Computed effects of sequential side-chain changes in a 66-residue minibinder against a GNAT superfamily N-acetyltransferase

The target was a GNAT superfamily N-acetyltransferase from Rhizomicrobium, possibly a single domain of it: MCTIRKARLPEDKPVILDFIVALQRFESNLEPNHLIDHAMAEEYFAYLLESTERGAIFMADETAPDGSVKTIGWAVVHEQVSEAFIRADERCYAYLAELYISEEGRGSGSGQKLIRACENWAMENGYATMRIDLLTRNEGAFRAYQKAGYIPYCQEVKKRLLPMRDETDEELSMVPLKPVRAKRLPLSAA
The starting binder was a minibinder of 66 residues: SRLVRFLEREFPRDFRRLRRINREEGGKPARQFLVRLTFKIGRRYRLHKRAVFQVYRAIKKSVGIS

Predicted structure:
Amino acid sequence: MCTIRKARLPEDKPVILDFIVALQRFESNLEPNHLIDHAMAEEYFAYLLESTERGAIFMADETAPDGSVKTIGWAVVHEQVSEAFIRADERCYAYLAELYISEEGRGSGSGQKLIRACENWAMENGYATMRIDLLTRNEGAFRAYQKAGYIPYCQEVKKRLLPMRDETDEELSMVPLKPVRAKRLPLSAA
Amino acid sequence: SRLVRFLEREFPRDFRRLRRINREEGGKPARQFLVRLTFKIGRRYRLHKRAVFQVYRAIKKSVGIS
């Protein structure tokens, strides 16, 4: 039996940190240009917690037949603000910032229950819409969101124009303000 | 840092307010304002949520927010 509850701190912090790291690993496997940043998980959670000043953190608990309870997933929802050209009554929206279900919890309907909890929060707080970002290659998340009634809103598409660089240096930092230039190679092989 | 100097130039009123809040109201109100500022920055430059977090860290350090 899966139940949804608000996060309890500090008690939930260790399992939350595990979920943050697990999601980073999963996404890095889908898109190898995503870096893994395990060392920053605690500071990242502190940042997420500040983000939920207008938000909520939900946990999914699974109760076994013997009465034992295990936390198998979590979600974070918070207010986000759109661009100024969006009509004012939709400019503020609810944003699903994190959604993760552990492997042993998948297939139990816990993801849908977490999404619903975040939607209930959003409706109770007057947000007319909710937005979710996902990697296109995350087919499982896309199917879960479609099942929950979400439709594509925006798409980012990419094309590789130059060969991928295989060296690591300071030019490949996580937050560059300027494009990192690829080395020029003969383009006949592109 | 070079990143923070660029952002200060792009969001001058927001950075002035952030520094005032940090000076006059303390670390927690400053962190809360900074989080919302980083949402605005992330939207403007279409940053991934993990990149927005790195921007948060850089500004927090540069401004001296506890």
């Amino acid at each position: 039996m899966c139940t949804i509850r608000k996060a309890r701190l500090p008690e939930d912090k260790p399992v939350i940190l595990d979920f943050i790291v697990a999601l980073q690993r999963f996404e890095s496997n889908l898109e190898p240009n995503h870096l893994i940043d395990h060392a920053m998980a605690e500071e990242y959670f502190a940042y997420l917690l500040e983000s939920t000043e207008r938000g909520a953190i939900f946990m999914a608990d699974e109760t076994a037949p013997d009465g034992s309870v295990k936390t198998i997933g979590w979600a974070v929802v918070h207010e986000q603000v759109s661009e100024a050209f969006i009509r004012a009554d939709e400019r503020c929206y609810a944003y699903l910032a994190e959604l993760y279900i552990s492997e042993e919890g998948r297939g139990s309907g816990s993801g849908q229950k977490l999404i619903r909890a975040c939607e209930n929060w959003a409706m109770e707080n007057g947000y007319a819409t909710m937005r979710i970002d996902l990697l296109t290659r995350n087919e499982g998340a896309f199917r879960a969101y479609q099942k929950a009634g979400y439709i594509p809103y925006c798409q980012e598409v990419k094309k590789r124009l130059l060969p991928m660089r295989d060296e690591t240096d300071e030019e490949l930092s996580m937050v560059p303000l300027k494009p990192v230039r690829a080395k020029r190679l003969p383009l006949s092989a592109a | 840092s070079r990143l923070v100097r660029f952002l200060e130039r792009e969001f001058p009123r927001d950075f002035r307010r952030l520094r005032r809040i940090n000076r006059e109201e303390g670390g927690k109100p400053a962190r809360q304002f900074l989080v919302r500022l980083t949402f605005k920055i992330g939207r403007r430059y279409r940053l991934h949520k993990r990149a927005v977090f790195q921007v948060y860290r850089a500004i927090k350090k540069s401004v001296g927010i506890s």

All structures and all outcomes described here were computed by a model, and none was measured. Proteins of this superfamily transfer an acyl group from acyl-coenzyme A to an amine. The modelled site combined target helix residues (Leu23 to Glu27 and Glu43 to Ser51), strand residues (His78 to Val81 and Tyr93 to Glu98) and neighboring loops, including His34 to Met40 and Asp133 to Leu135. It was rich in acidic side chains, notably target Glu27, Glu43, Glu50, Glu53 and Glu98, with hydrophobic and aromatic residues between them.

The starting binder met this surface with helix 3, helix 4 and the loop joining them. On helix 3, binder Lys28 and Arg31 formed salt bridges with target Glu50, and binder Phe39 lay against target Ser51, His78 and Gln80. In the loop, binder Lys49 paired with target Glu98. On helix 4, binder Phe53 sat among target Met40, Glu43, Tyr44 and Tyr47, and binder Tyr56 also touched target Tyr47. Binder Arg36 lay near target Arg54, a pairing of like charges.

The first candidate carried two changes on helix 3, p.Phe39Ala and p.Arg43His. It ranked lower than the starting binder, which remained the running best. Phe39 had touched target Ser51, His78 and Gln80, while Arg43 had contacted target Val81, Ser82 and Glu83 and hydrogen-bonded to the backbone of the first two. The model placed neither replacement with confidence, so the new contacts could not be read. Lost side-chain bulk may have contributed, but the two changes could not be separated.

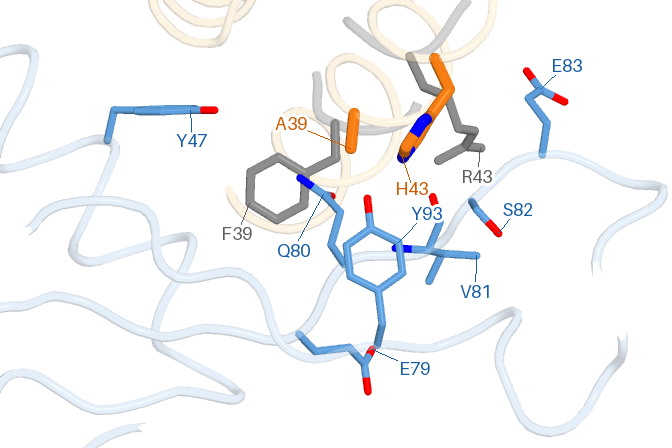
Close-up of p.Phe39Ala and p.Arg43His, with the old side chains in gray, the new ones in orange and target residues Tyr47, Glu79, Gln80, Val81, Ser82, Glu83 and Tyr93 in blue. In every panel, a dashed line is a polar contact in that particular model; the description keeps to bonds found in a majority of the models.

The next candidate carried p.His48Tyr, in the loop between helices 3 and 4. The change was computed to be favorable, and it was carried forward in the new running best. His48 had made only slight contact with target His34. Tyr48 hydrogen-bonded to target Glu27 and also lay against target His34, Asp133, Leu134 and Leu135. The larger aromatic ring, with its polar hydroxyl, probably suited this mixed pocket, and the gain outweighed the loss of a hydrogen bond from binder Thr38 to target Tyr47.

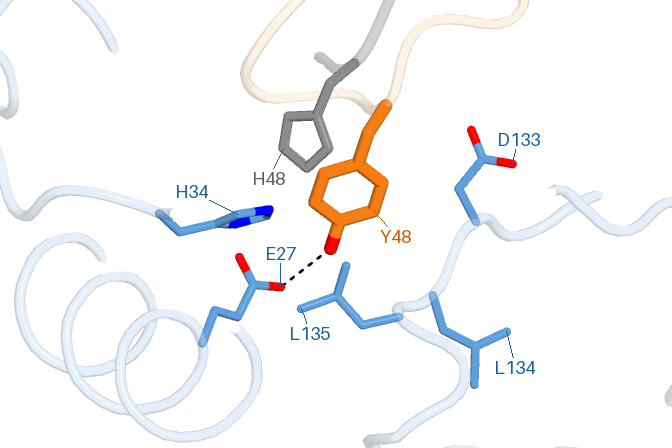
Close-up of p.His48Tyr with target residues Glu27, His34, Asp133, Leu134 and Leu135.

Two helix 4 changes, p.Gln54Met and p.Arg57Tyr, were then combined. Computed binding went up, and both were kept in the running best. Residue 54 had no steady target contact before or after. Arg57 had touched target Met40 and formed a salt bridge with target Glu43; Tyr57 kept the packing against both but gave up the charge pairing. On helix 3, binder Lys28 gained a salt bridge with target Glu53, and binder Gln32 gained hydrogen bonds to target Glu50. The pair could not be credited individually at this point.

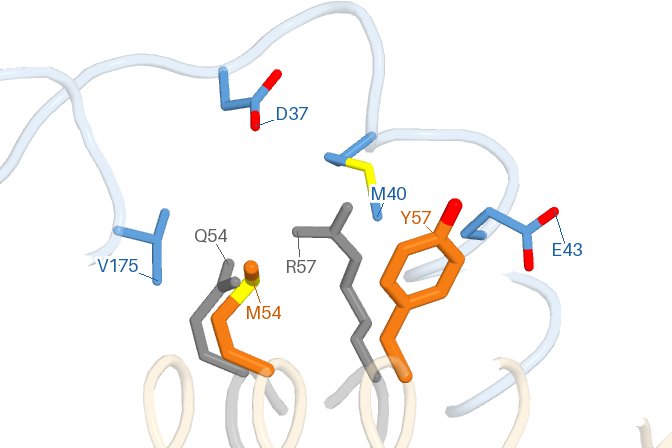
Close-up of p.Gln54Met and p.Arg57Tyr with target residues Asp37, Met40, Glu43 and Val175.

The following candidate carried p.Arg46Lys, in the same connecting loop. Its computed rank was essentially unchanged, and the running best stayed as it was. Arg46 had only grazed target Cys154 and Glu156, and Lys46 made a similarly slight contact with target Glu156. The swap preserved the positive charge at a position that was then doing little, which probably accounts for the neutral result.

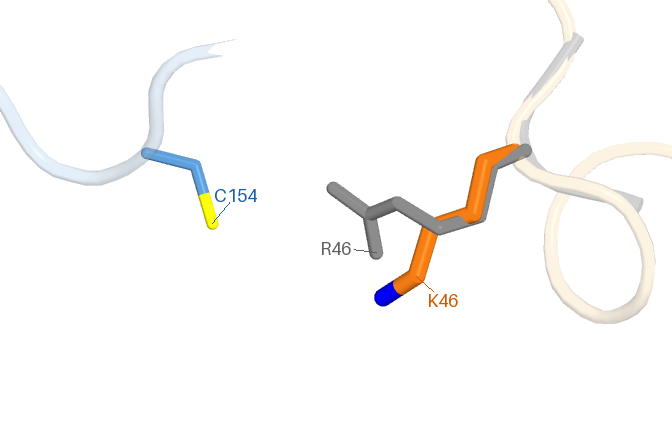
Close-up of p.Arg46Lys with target residue Cys154.

At the start of helix 4, p.Arg50Tyr was introduced next. This candidate ranked higher and became the running best. Arg50 had rested on target Gln24 and hydrogen-bonded to the backbone of target Leu35. Tyr50 touched target Gln24, Glu27, Ile36 and Tyr44, and hydrogen-bonded to target Glu27. Binder Lys49 also gained a salt bridge with target Glu27, although it lost its hydrogen bond to the backbone of target Ala97. An aromatic side chain probably made fuller use of this mixed surface than arginine did.

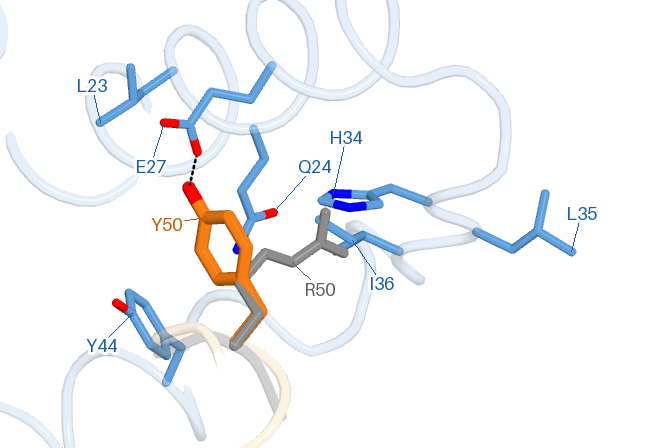
Close-up of p.Arg50Tyr with target residues Leu23, Gln24, Glu27, His34, Leu35, Ile36 and Tyr44.

The neighboring loop residue was altered in p.Lys49Gln. Computed binding went down sharply, so the change was not carried forward. Lys49 had formed salt bridges with target Glu27 and Glu98. Gln49 instead hydrogen-bonded to target Tyr44 and touched target Ala97, and binder Tyr50 lost its hydrogen bond to target Glu27. The likely cause was the loss of a positive charge between two acidic target residues, which neutral glutamine could not replace.

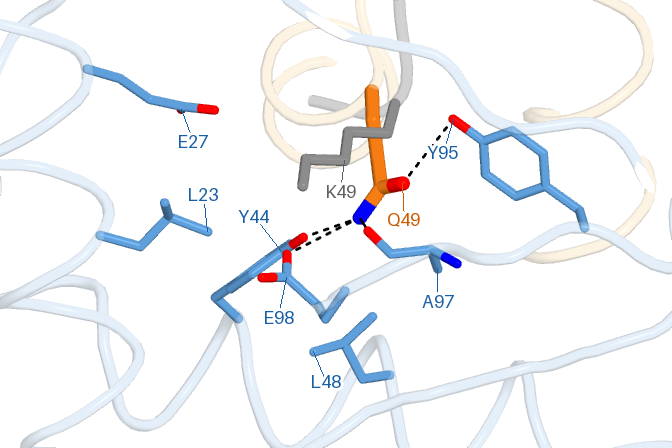
Close-up of p.Lys49Gln with target residues Leu23, Glu27, Tyr44, Leu48, Tyr95, Ala97 and Glu98.

Loop position 48 was revisited with p.Tyr48Asp. The candidate ranked far lower, and Tyr48 was retained. All of the tyrosine's contacts with target Glu27, His34, Asp133, Leu134 and Leu135 disappeared, and Asp48 made no steady contact with the target. Binder Lys49 also lost its salt bridge with target Glu27. The aspartate was smaller and carried a negative charge into a region containing target Glu27 and Asp133, so both lost packing and repulsion are plausible reasons.

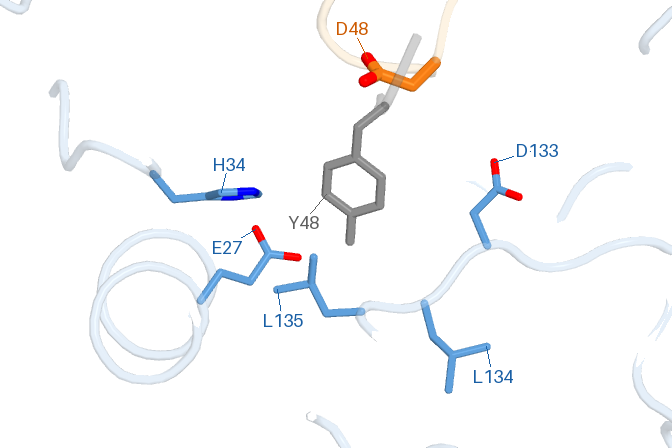
Close-up of p.Tyr48Asp with target residues Glu27, His34, Asp133, Leu134 and Leu135.

On helix 4, p.Tyr57Arg restored the original residue at position 57 while leaving Met54 in place. It was computed to be unfavorable, and the running best did not change. Arg57 still touched target Met40 and Glu43 and regained the salt bridge with target Glu43, but binder Lys28 lost its salt bridge with target Glu53. The local contacts alone would not have predicted this result. It did indicate that tyrosine was preferred to arginine here, independently of residue 54.

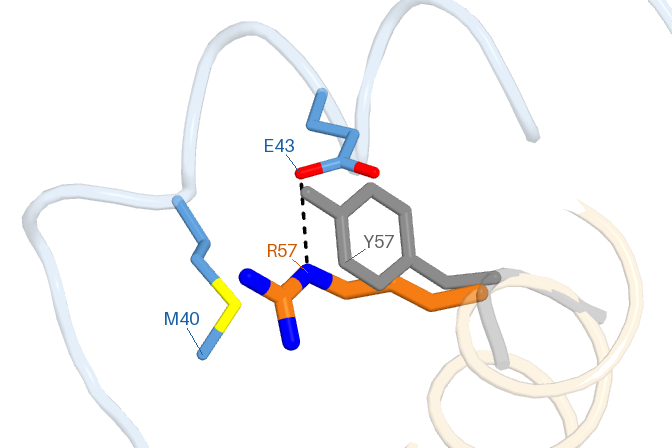
Close-up of p.Tyr57Arg with target residues Met40 and Glu43.

Helix 3 was then altered at two positions, p.Val35Ile and p.Phe39His. Together they raised the computed rank, and both entered the running best. Ile35 kept the contacts of Val35 with target Glu50 and Ser51 and added target Tyr47. His39 gave up target Ser51 and His78, kept target Gln80 and hydrogen-bonded to target Tyr47. Elsewhere, binder Arg46 formed a salt bridge with target Glu156, while binder Tyr50 exchanged its contacts with target Gln24 and Glu27 for a hydrogen bond to the backbone of target Asp37. Slightly more hydrophobic bulk at 35 and a polar ring at 39 may both have helped, but their shares are unknown.

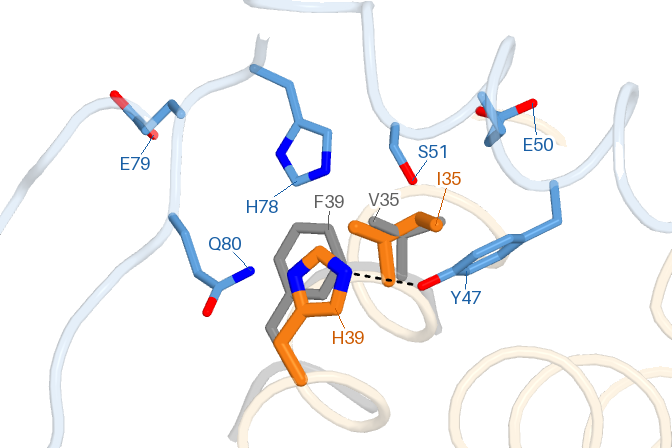
Close-up of p.Val35Ile and p.Phe39His with target residues Tyr47, Glu50, Ser51, His78, Glu79 and Gln80.

Another replacement in the loop, p.Tyr48Asn, followed. It ranked lower, and Tyr48 again stayed. Asn48 touched and hydrogen-bonded to target His34 but reached none of the other four residues that Tyr48 had contacted. Binder Tyr50 recovered its contacts with target Gln24 and Glu27, which did not make up the difference. A small polar side chain was probably too short and insufficiently hydrophobic to replace the aromatic ring.

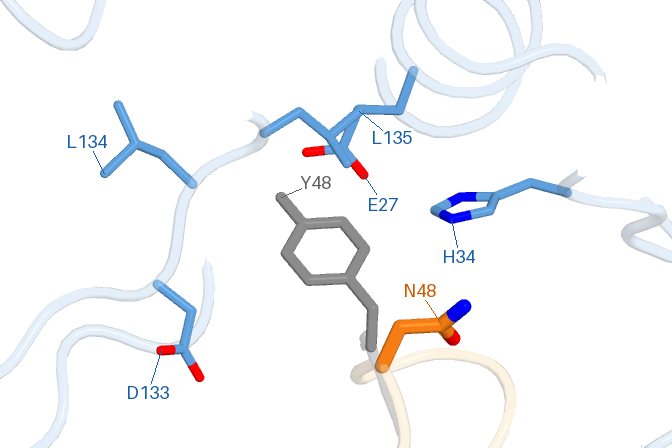
Close-up of p.Tyr48Asn with target residues Glu27, His34, Asp133, Leu134 and Leu135.

The adjacent loop residue was shortened in p.Leu47Val. Its computed rank fell a long way, and the change was dropped. Neither Leu47 nor Val47 made steady contact with the target. The losses lay elsewhere: the salt bridges from binder Lys28 to target Glu50 and from binder Arg46 to target Glu156, and the contact of binder Ile35 with target Ser51. Nothing in the direct contacts of residue 47 explained so large an effect.

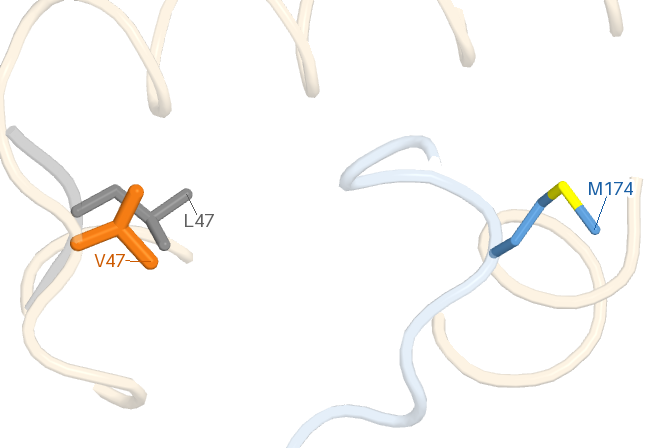
Close-up of p.Leu47Val with target residue Met174.

A different basic residue was tested at position 49 with p.Lys49Arg. Computed binding went down, leaving Lys49 in the running best. Arg49 kept the salt bridges with target Glu27 and Glu98 and even added hydrogen bonds to target Tyr44 and the backbone of target Ala97. Binder Arg46, however, lost its salt bridge with target Glu156. Positive charge was therefore not sufficient here, and the contacts did not clearly show why lysine was preferred.

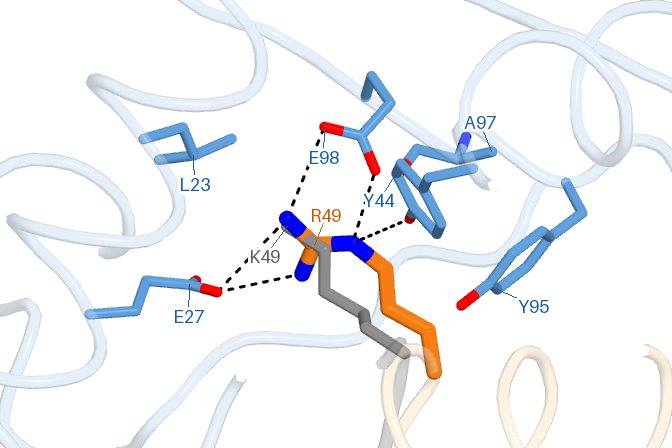
Close-up of p.Lys49Arg with target residues Leu23, Glu27, Tyr44, Tyr95, Ala97 and Glu98.

The next candidate paired p.Arg2Gln on helix 1 with p.Arg31Tyr on helix 3. It ranked far lower and was not carried forward. Residue 2 was marginal throughout, with Arg2 only brushing target Val175 and Gln2 only brushing target Lys178. Tyr31 still lay against target Glu50 but could not keep the salt bridge that Arg31 had formed. Loss of that charge pairing is a reasonable explanation, although the two changes were not tested separately.

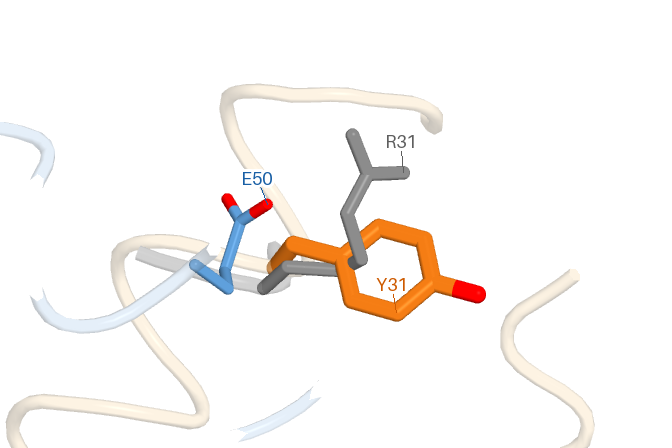
Close-up of p.Arg31Tyr with target residue Glu50.

Helices 3 and 4 were changed together by p.Gln32Ile and p.Tyr57Asp. The combination was computed to be strongly unfavorable, and the running best was retained. Gln32 had hydrogen-bonded to the side chain and backbone of target Glu50; Ile32 only packed against target Glu50 and Glu53. Asp57 lost contact with target Glu43 and barely reached target Met40. Binder Lys28 also lost its salt bridges with both target Glu50 and Glu53. Lost polarity at 32 and an added negative charge at 57 may each have contributed.

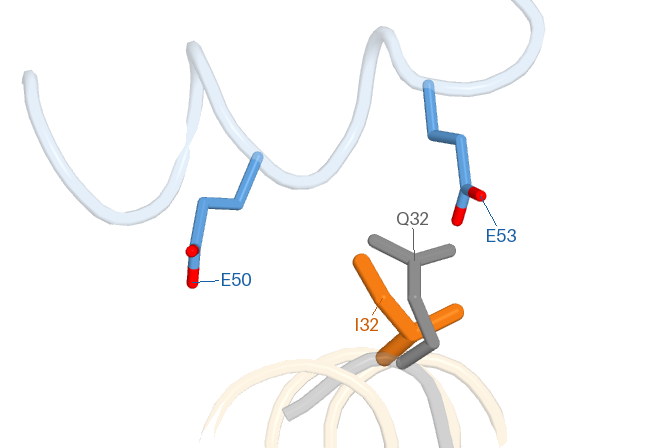
Close-up of p.Gln32Ile with target residues Glu50 and Glu53.

Two adjacent residues were replaced in p.Lys49Tyr and p.Tyr50Arg. This candidate ranked far lower, and neither change was kept. Tyr49 touched several target residues, including Tyr44, Tyr47, His78 and Tyr95, while Arg50 took over salt bridges with target Glu27 and Glu98. The predicted pose shifted, however, and binder Tyr48 lost its contacts with target Glu27 and Leu134. New local contacts evidently did not offset the wider disturbance, whose origin could not be assigned to either change.

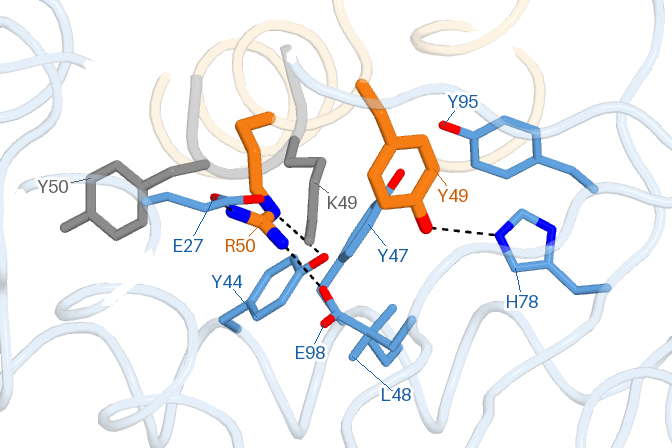
Close-up of p.Lys49Tyr and p.Tyr50Arg with target residues Glu27, Tyr44, Tyr47, Leu48, His78, Tyr95 and Glu98.

The candidate after that combined two helix 4 changes, p.Tyr50Asn and p.Tyr57Phe. It ranked lower, so both tyrosines remained. Asn50 made no steady target contact, whereas Tyr50 had touched target Ile36 and hydrogen-bonded to the backbone of target Asp37. Phe57 kept the contacts with target Met40 and Glu43. The loss of aromatic bulk at 50 appeared the likelier cause, but a contribution from the missing hydroxyl at 57 could not be excluded.

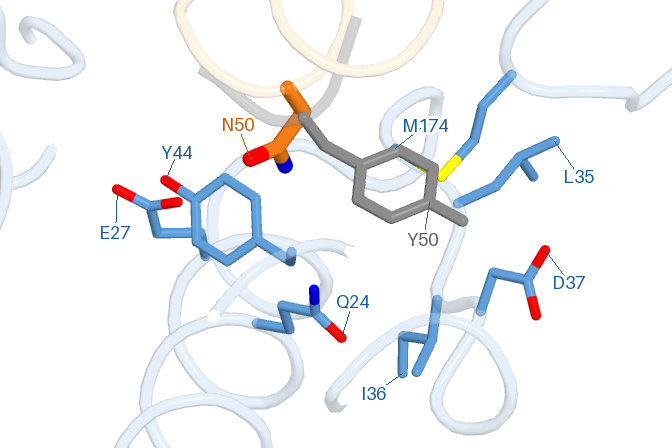
Close-up of p.Tyr50Asn with target residues Gln24, Glu27, Leu35, Ile36, Asp37, Tyr44 and Met174.

The overall best was thus the candidate that had added p.Val35Ile and p.Phe39His to the earlier p.His48Tyr, p.Gln54Met, p.Arg57Tyr and p.Arg50Tyr. It ranked far higher than the starting binder, and its interface was predicted with confidence: SRLVRFLEREFPRDFRRLRRINREEGGKPARQFLIRLTHKIGRRYRLYKYAVFMVYYAIKKSVGIS

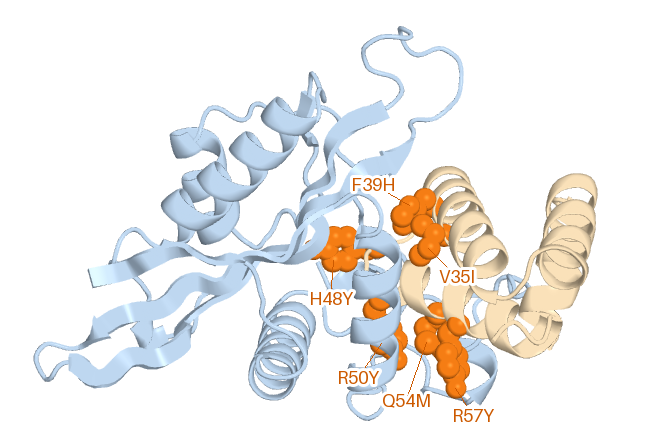
The whole final complex, with the target in pale blue, the binder in pale orange and the side chains that differ from the starting binder as orange spheres.

Taken together, the predictions favored a binder that placed basic and aromatic side chains on separate parts of this acidic surface. Binder position 49 favored lysine, between target Glu27 and Glu98; glutamine and arginine each ranked lower alone, as did tyrosine in combination. Binder Lys28 and Arg31 offered positive charge to target Glu50, with Lys28 also reaching Glu53, although the evidence for Arg31 came from a paired change and Lys28 was never varied.

Tyrosine was favored at binder position 48 over histidine, aspartate and asparagine, and at position 50 over arginine. At position 57 it was favored over arginine despite the lost salt bridge, so adding charge opposite an acidic residue was not always an improvement. Isoleucine at 35 and histidine at 39 were favored only as a pair, and glutamine at 32 was supported only by a combined change. Phe53 and Tyr56 contributed aromatic contacts but were never varied.

The predictions advised against acidic side chains facing the target's glutamates, most clearly at position 48, and against small polar replacements for the contacting tyrosine there. They also advised caution at Leu47, where a modest shortening was costly without any direct contact to explain it. Whether any of these candidates binds the target remains unknown.